The target is a DUF2164 domain-containing protein from Campylobacteraceae, and the sequence shown may be a single domain of it.

Target sequence: MKELEVYITSRSLSRSYKITVEDDFAQILKEELQGIVDHNNNLDAKDLLGAFVKKSYEKYLQTKGINEILLEIEEIK

The site combines a stretch of strands with helical surfaces that carry both hydrophobic and charged side chains. The binder is an 87-residue minibinder that meets it with two helices and their connecting loop.

Starting binder: SEEKKARLENLLARLEAFEAYVKLNEGYVNVSKQILAQADPGSDLANFAKMAISSDEAFIAYIKPVIALIKKQIERLLREIDAELNQ

Predicted structure:
Amino acid sequence: MKELEVYITSRSLSRSYKITVEDDFAQILKEELQGIVDHNNNLDAKDLLGAFVKKSYEKYLQTKGINEILLEIEEIK
Amino acid sequence: SEEKKARLENLLARLEAFEAYVKLNEGYVNVSKQILAQADPGSDLANFAKMAISSDEAFIAYIKPVIALIKKQIERLLREIDAELNQ
């Protein structure tokens, strides 16, 4: 388990949040956060919204793959 | 047969991918829950964290029955292949 410290700015106030995750997931999070934080290593509402929209689009793409599998299973029946 | 063996390999690969998607989204839920626990109640961040948790949990619940169906098809296909080898 590893602890990551994340700085999130809300209404012009920056605050740190501590997140404890598995070691291999911590590395993934660290790299993703480095791609979206500002020059002060902070996240704000725009960054959070952008990350949420990106995740939603990725889920949409995954749903399309699921539908293809469901069609293949029904054709076997 | 070679056709059934190829189909089995495809299903196994899809199963692995979907199990990885579930595991990844379970990780996101865990992170969002930790942020929610530290955020001020009723804040924009708390509301964002709640929304993220709800979205990720719904997606996980959607995928898990699909995983179960893929596992069933793999089991059926393995039985068919085994029956062919015992002819």

All structures here are modeled, so every effect on binding is a prediction rather than a measurement. Replacements are always in the binder, and each variant is compared with the running best, initially the starting design.

## Positions 35 and 69

Q: Is the prediction a gain, a loss or no change from Ile35Asp + Leu69Tyr?

A: Essentially no change, so the starting design stays. In the first helix, Asp35 largely gives up the contact isoleucine makes with target Ile19. In the second, Tyr69 lies more fully against target Leu70 and Ile73 and hydrogen-bonds to target Glu74. The two effects may cancel.

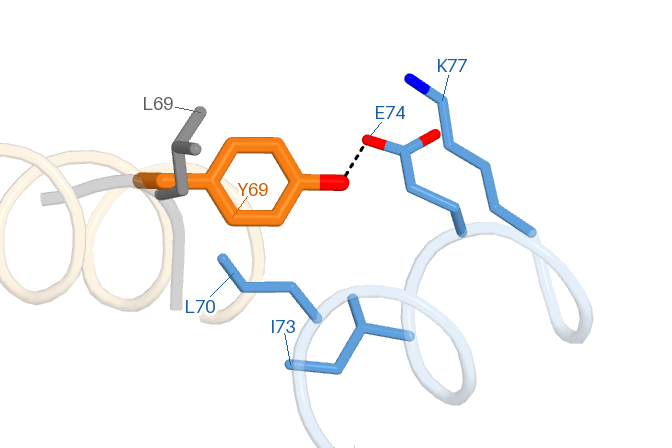
Leu69Tyr, with the old side chain gray, the new one orange, and target Leu70, Ile73, Glu74 and Lys77 blue. The close-ups each come from a single predicted structure, whose polar contacts are dashed; a bond that most other predictions lack is treated as absent in the text.

## Positions 45 and 59

Q: Would Leu45Ile + Phe59Asn strengthen how the binder grips the target?

A: No, predicted binding stays roughly where it was, and neither is kept. In the second helix, Ile45 retains leucine's contacts with target Ile8 and Tyr17 and adds target Ser10. The smaller Asn59 still meets target Lys59 but loses target Gln62.

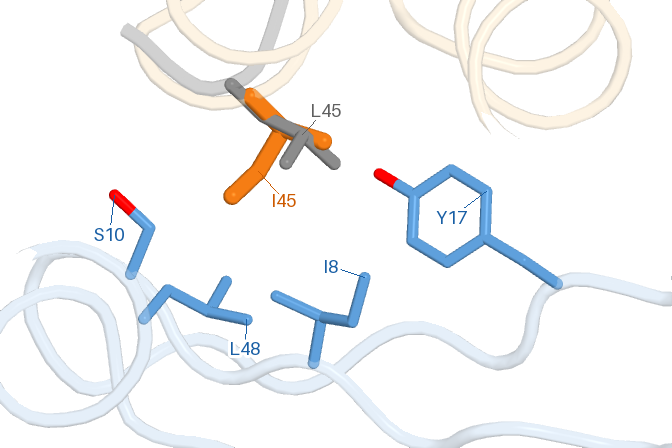
Leu45Ile beside target Ile8, Ser10, Tyr17 and Leu48.

## Positions 38 and 62

Q: Which label fits Gln38Trp + Tyr62His: beneficial, detrimental or neutral?

A: Detrimental, by prediction, so both are dropped. Binder Gln38 rests against target Tyr17 and hydrogen-bonds to target Arg15 and the backbone of target Lys18, while binder Tyr62 covers target Thr63 and Ile66. The variant cannot be placed reliably on the target, so its contacts are unknown. Losing glutamine's amide may matter, but neither replacement can be singled out.

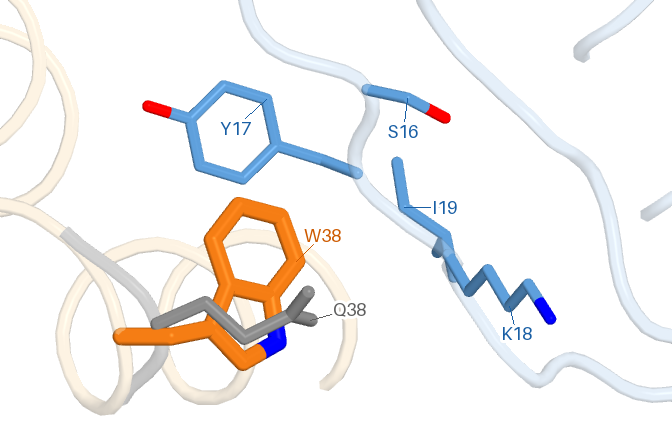
Gln38Trp with target Ser16, Tyr17, Lys18 and Ile19.

## Positions 48 and 70

Q: Would Phe48Leu + Ile70Val be a step backward for this binder?

A: No, it is a predicted step forward and becomes the running best. Binder Leu48 keeps phenylalanine's contacts with target Leu48 and Phe52 and also reaches target Leu49. Binder Val70 loses target Ile69 and only grazes target Ile73. Elsewhere, binder Lys23 gains a salt bridge to target Asp24. Leucine may fit its hydrophobic patch better than a rigid ring, though its effect is not isolated.

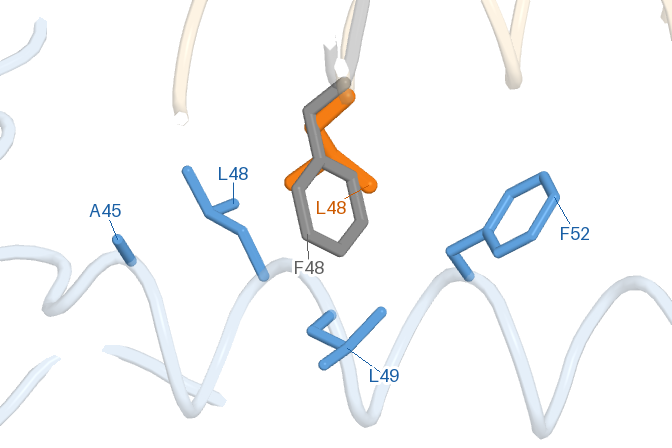
Phe48Leu among target Ala45, Leu48, Leu49 and Phe52.

## Positions 7, 51 and 55

Q: Gain, loss or no change from Arg7Ile + Met51Ile + Ser55Asp?

A: No real change is predicted, and the running best stands. Ile7 sits more firmly on target Ile76 than arginine does, and Ile51 keeps the contact with target Phe52. Asp55 turns a hydrogen bond with target Lys59 into a salt bridge but lets go of target Phe52, perhaps an even trade.

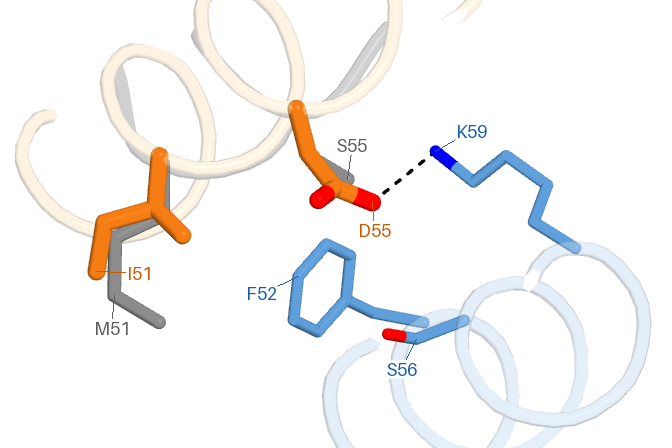
Ser55Asp and Met51Ile near target Phe52, Ser56 and Lys59.

## Positions 31, 55 and 62

Q: Would Val31Leu + Ser55Glu + Tyr62Ile tighten the grip?

A: No, modeled binding is about the same, and none is carried forward. Leu31 touches target Ile19, Phe25 and Leu29, as valine does. Glu55 forms a salt bridge with target Lys59 and a hydrogen bond with target Ser56. Ile62, however, only brushes target Thr63 and Ile66 and lacks tyrosine's hydrogen bond to target Asn67, which may offset those additions.

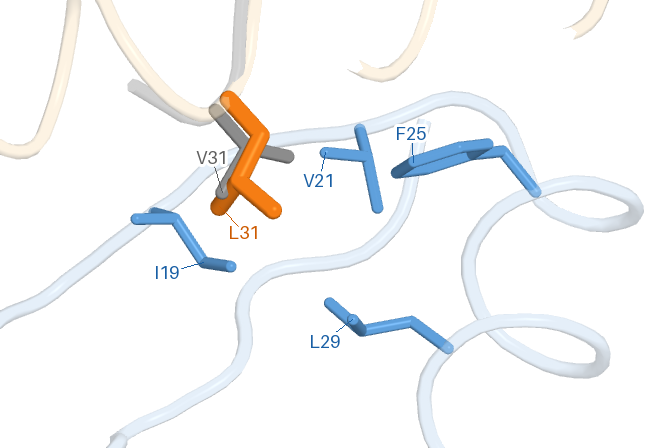
Val31Leu with target Ile19, Val21, Phe25 and Leu29.

## Positions 21, 24 and 62

Q: Is Tyr21Leu + Leu24Ile + Tyr62Ala beneficial, detrimental or neutral?

A: Neutral in the prediction, so the running best is unchanged. Leu21 loses the hydrogen bond and most of the contact with target Gln62, and Ala62 makes no lasting contact with the target. Ile24 keeps target Phe25 and adds target Ile28. The contacts do not readily explain why the losses cost so little.

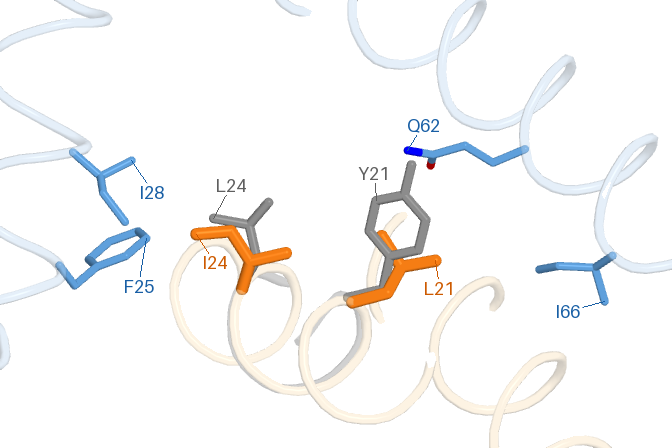
Leu24Ile and Tyr21Leu with target Phe25, Ile28, Gln62 and Ile66.

## Positions 52, 62 and 66

Q: Would Ala52Lys + Tyr62Phe + Val66Ala set the binder back?

A: No, predicted binding improves, and all three second-helix replacements enter the running best. Lys52 stays against target Phe52. Phe62 gives up the hydrogen bond to target Asn67 but lies against that residue, along with target Thr63 and Ile66. Ala66 keeps target Leu70 and releases target Ile66, which binder Tyr21 now reaches. Trimming positions 62 and 66 may let the helices settle together, but the credit belongs to the set.

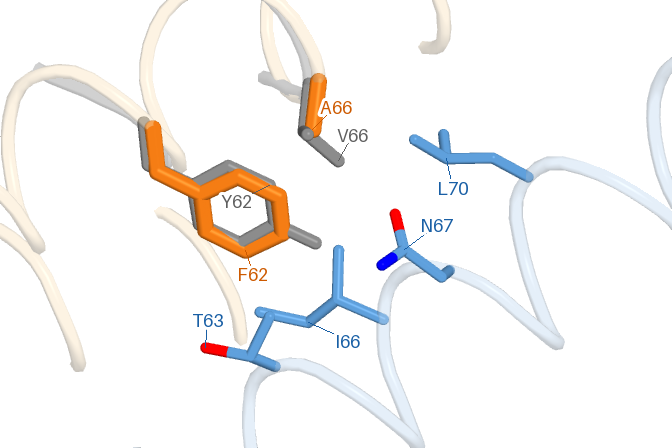
Tyr62Phe and Val66Ala beside target Thr63, Ile66, Asn67 and Leu70.

## Positions 34 and 52

Q: Does Gln34His + Lys52Ile bring a gain, a loss or no change?

A: No appreciable change in computed binding, so neither is kept. His34 reproduces glutamine's contacts with target Ile19 and Thr20, including the hydrogen bond to the latter's backbone. Ile52 meets target Phe52 as lysine does. Both seem to do the same job as the residues they replace.

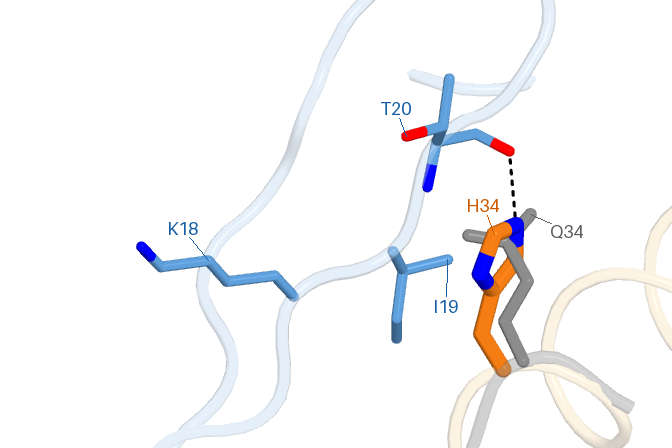
Gln34His next to target Lys18, Ile19 and Thr20.

## Positions 24 and 40

Q: Would Leu24Ala + Asp40Pro strengthen binding?

A: No, the expected grip hardly moves, and the running best stays. Ala24 loses most of the contact with target Phe25. In the loop, Pro40 leans against target Arg15 where aspartate forms a salt bridge. Neither original interaction appears essential.

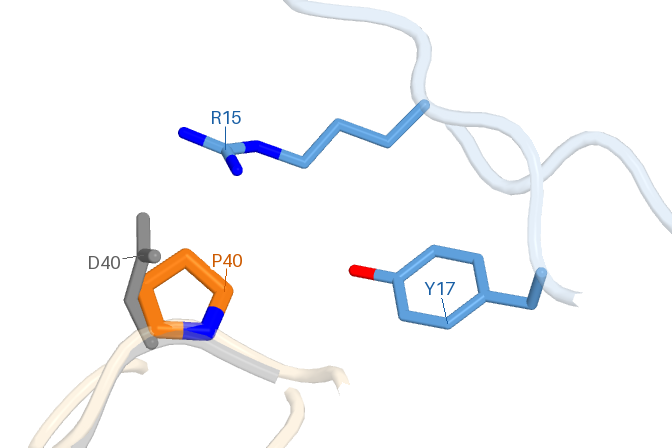
Asp40Pro with target Arg15 and Tyr17.

## Position 18

Q: Which describes Phe18Trp: beneficial, detrimental or neutral?

A: Neutral, as modeled, so this variant is set aside. The larger ring in the first helix meets the same target residues, Ile66 and Ile69, while binder Tyr21 loses its contact with target Ile66. There seems to be room for the extra bulk but no reward for it here.

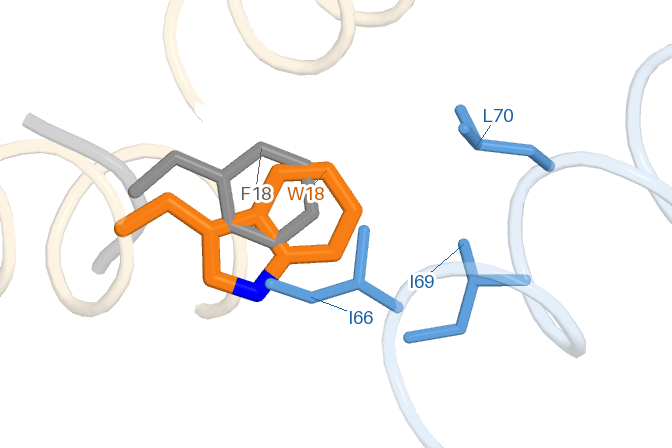
Phe18Trp beside target Ile66, Ile69 and Leu70.

## Positions 7, 73 and 76

Q: Would Arg7Met + Gln73Glu + Arg76Gln be a step backward?

A: No, the prediction is more like standing still, and none is adopted. Met7 preserves the contact with target Ile76, and binder position 76 has no stable target partner before or after. Glu73 stays on target Ile73 and adds a salt bridge to target Lys77. Such pairs compete with water, which may limit the benefit.

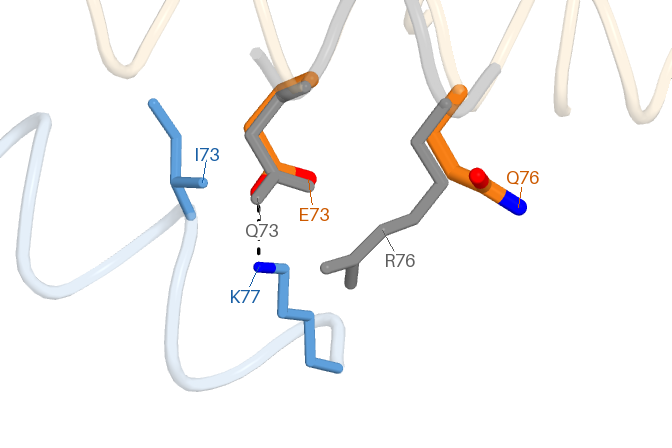
Gln73Glu and Arg76Gln with target Ile73 and Lys77.

## Positions 18 and 31

Q: Gain, loss or no change from Phe18Trp + Val31Ala?

A: A predicted gain, and this becomes the running best. Trp18 reaches target Leu70 as well as Ile66 and Ile69. Ala31 only skims target Ile19, Val21, Phe25 and Leu29, a patch that valine presses against. Since Phe18Trp alone is neutral on the same design, the gain appears to need Val31Ala, by itself or with tryptophan. Relief of crowding is possible, but the larger Leu31 was tolerated in an earlier combination, so the cause remains uncertain.

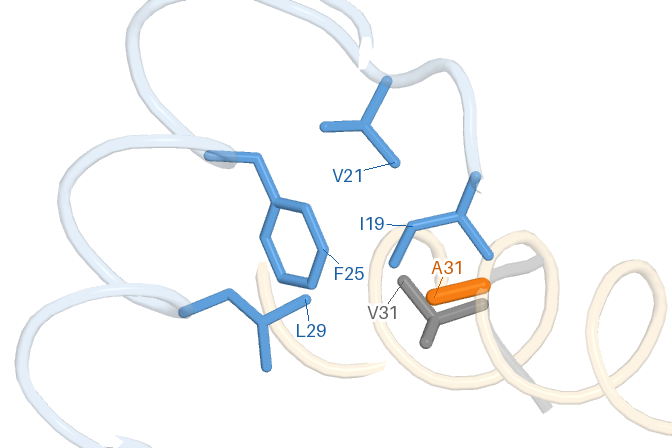
Val31Ala facing target Ile19, Val21, Phe25 and Leu29.

## Position 62

Q: Would Phe62Val give the binder a firmer hold?

A: No, it weakens the predicted grip, so Phe62 stays. The ring spans target Thr63, Ile66 and Asn67, whereas valine just reaches target Thr63. Lost packing is the likely cause. Isoleucine and alanine were tolerated here earlier, but they replaced tyrosine alongside other changes, so the ring's value may depend on its surroundings.

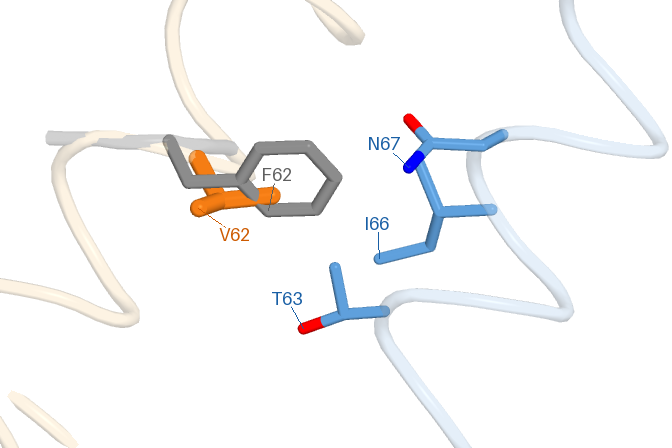
Phe62Val with target Thr63, Ile66 and Asn67.

## Position 17

Q: Is Ala17Glu best labelled beneficial, detrimental or neutral?

A: Beneficial, by prediction, and it joins the running best. Neither alanine nor glutamate at this first-helix position holds a contact with the target, so contacts do not explain the gain. Longer-range electrostatics or an effect within the binder's own helix are possibilities.

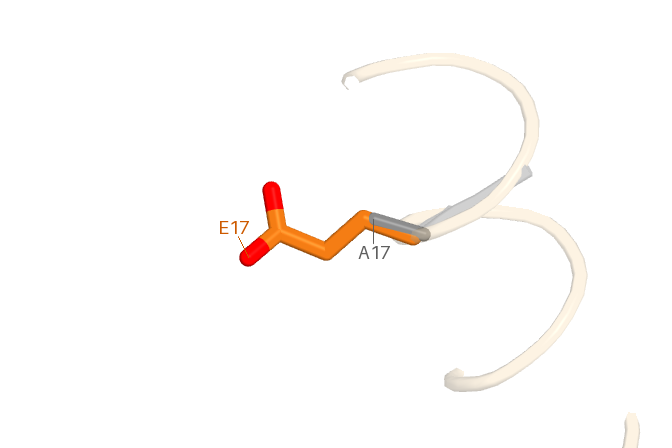
Ala17Glu, with no target residue close enough to be drawn.

## Position 40

Q: Would Asp40Gln move the binder backward?

A: No, computed binding stays about level, and Asp40 is retained. The neutral glutamine loses the salt bridge and scarcely meets target Arg15. Together with the proline variant, this suggests that the loop's charge pair contributes little.

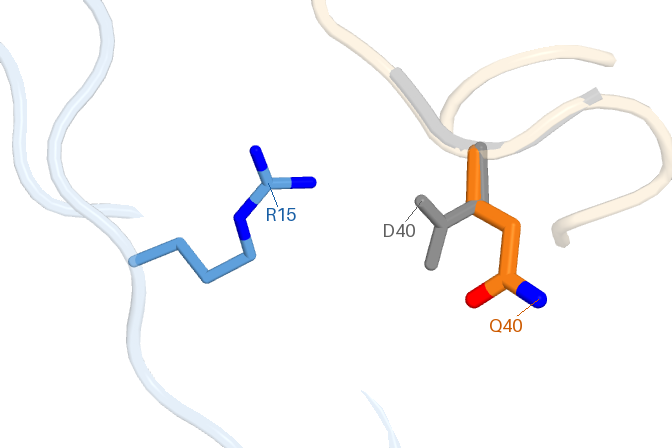
Asp40Gln beside target Arg15.

## Positions 62 and 73

Q: Is there a gain, a loss or no change from Phe62Gln + Gln73Met?

A: A predicted loss, so both are discarded. Binder Gln62 keeps only a faint contact with target Thr63, while Met73 meets target Ile73 much as glutamine does. Binder Leu69 also loses target Leu70. The resemblance to Phe62Val points to the missing ring, although Gln73Met is not tested alone.

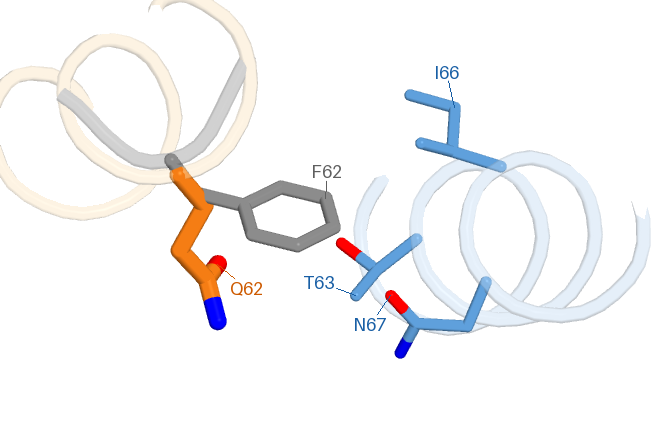
Phe62Gln with target Thr63, Ile66 and Asn67.

## The overall best design

The best design is the one reached with Ala17Glu, and its predicted binding is far better than that of the start, with a confidently modeled interface. It carries Ala17Glu + Phe18Trp + Val31Ala + Phe48Leu + Ala52Lys + Tyr62Phe + Val66Ala + Ile70Val.

Final binder: SEEKKARLENLLARLEEWEAYVKLNEGYVNASKQILAQADPGSDLANLAKMKISSDEAFIAFIKPAIALVKKQIERLLREIDAELNQ

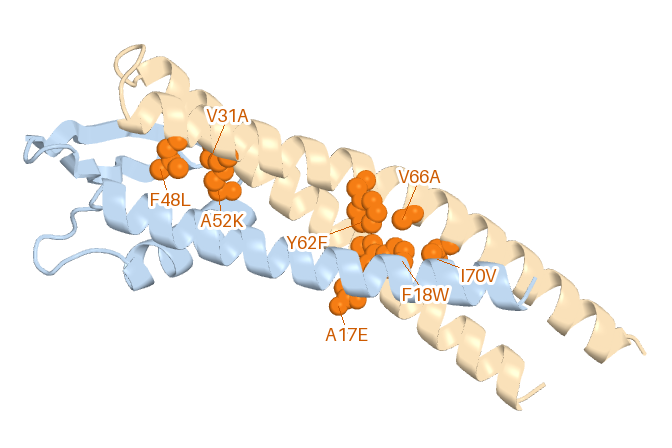
The whole final complex, with the target pale blue, the binder pale orange, and side chains that differ from the start as orange spheres.

## What this target wants

The predictions favor hydrophobic coverage of the target's helices. The clearest case is phenylalanine at binder position 62, against target Thr63, Ile66 and Asn67. An aromatic ring at binder position 18 covers target Ile66 and Ile69, and binder Leu48, Met51 and Lys52 gather around target Phe52. Smaller side chains at binder positions 31, 48, 66 and 70 are favored, though only tested in combinations, and binder Glu17 helps without a steady contact.

Along the target's strands, the modeled interface uses hydrophobic residues at binder positions 35 and 45, and side chains at 34 and 38 that hydrogen-bond to the target backbone. Variants that add or remove salt bridges at binder positions 40, 55 and 73 make little predicted difference. The predictions argue against replacing binder Phe62 with valine or, probably, glutamine, and against the pair Gln38Trp + Tyr62His.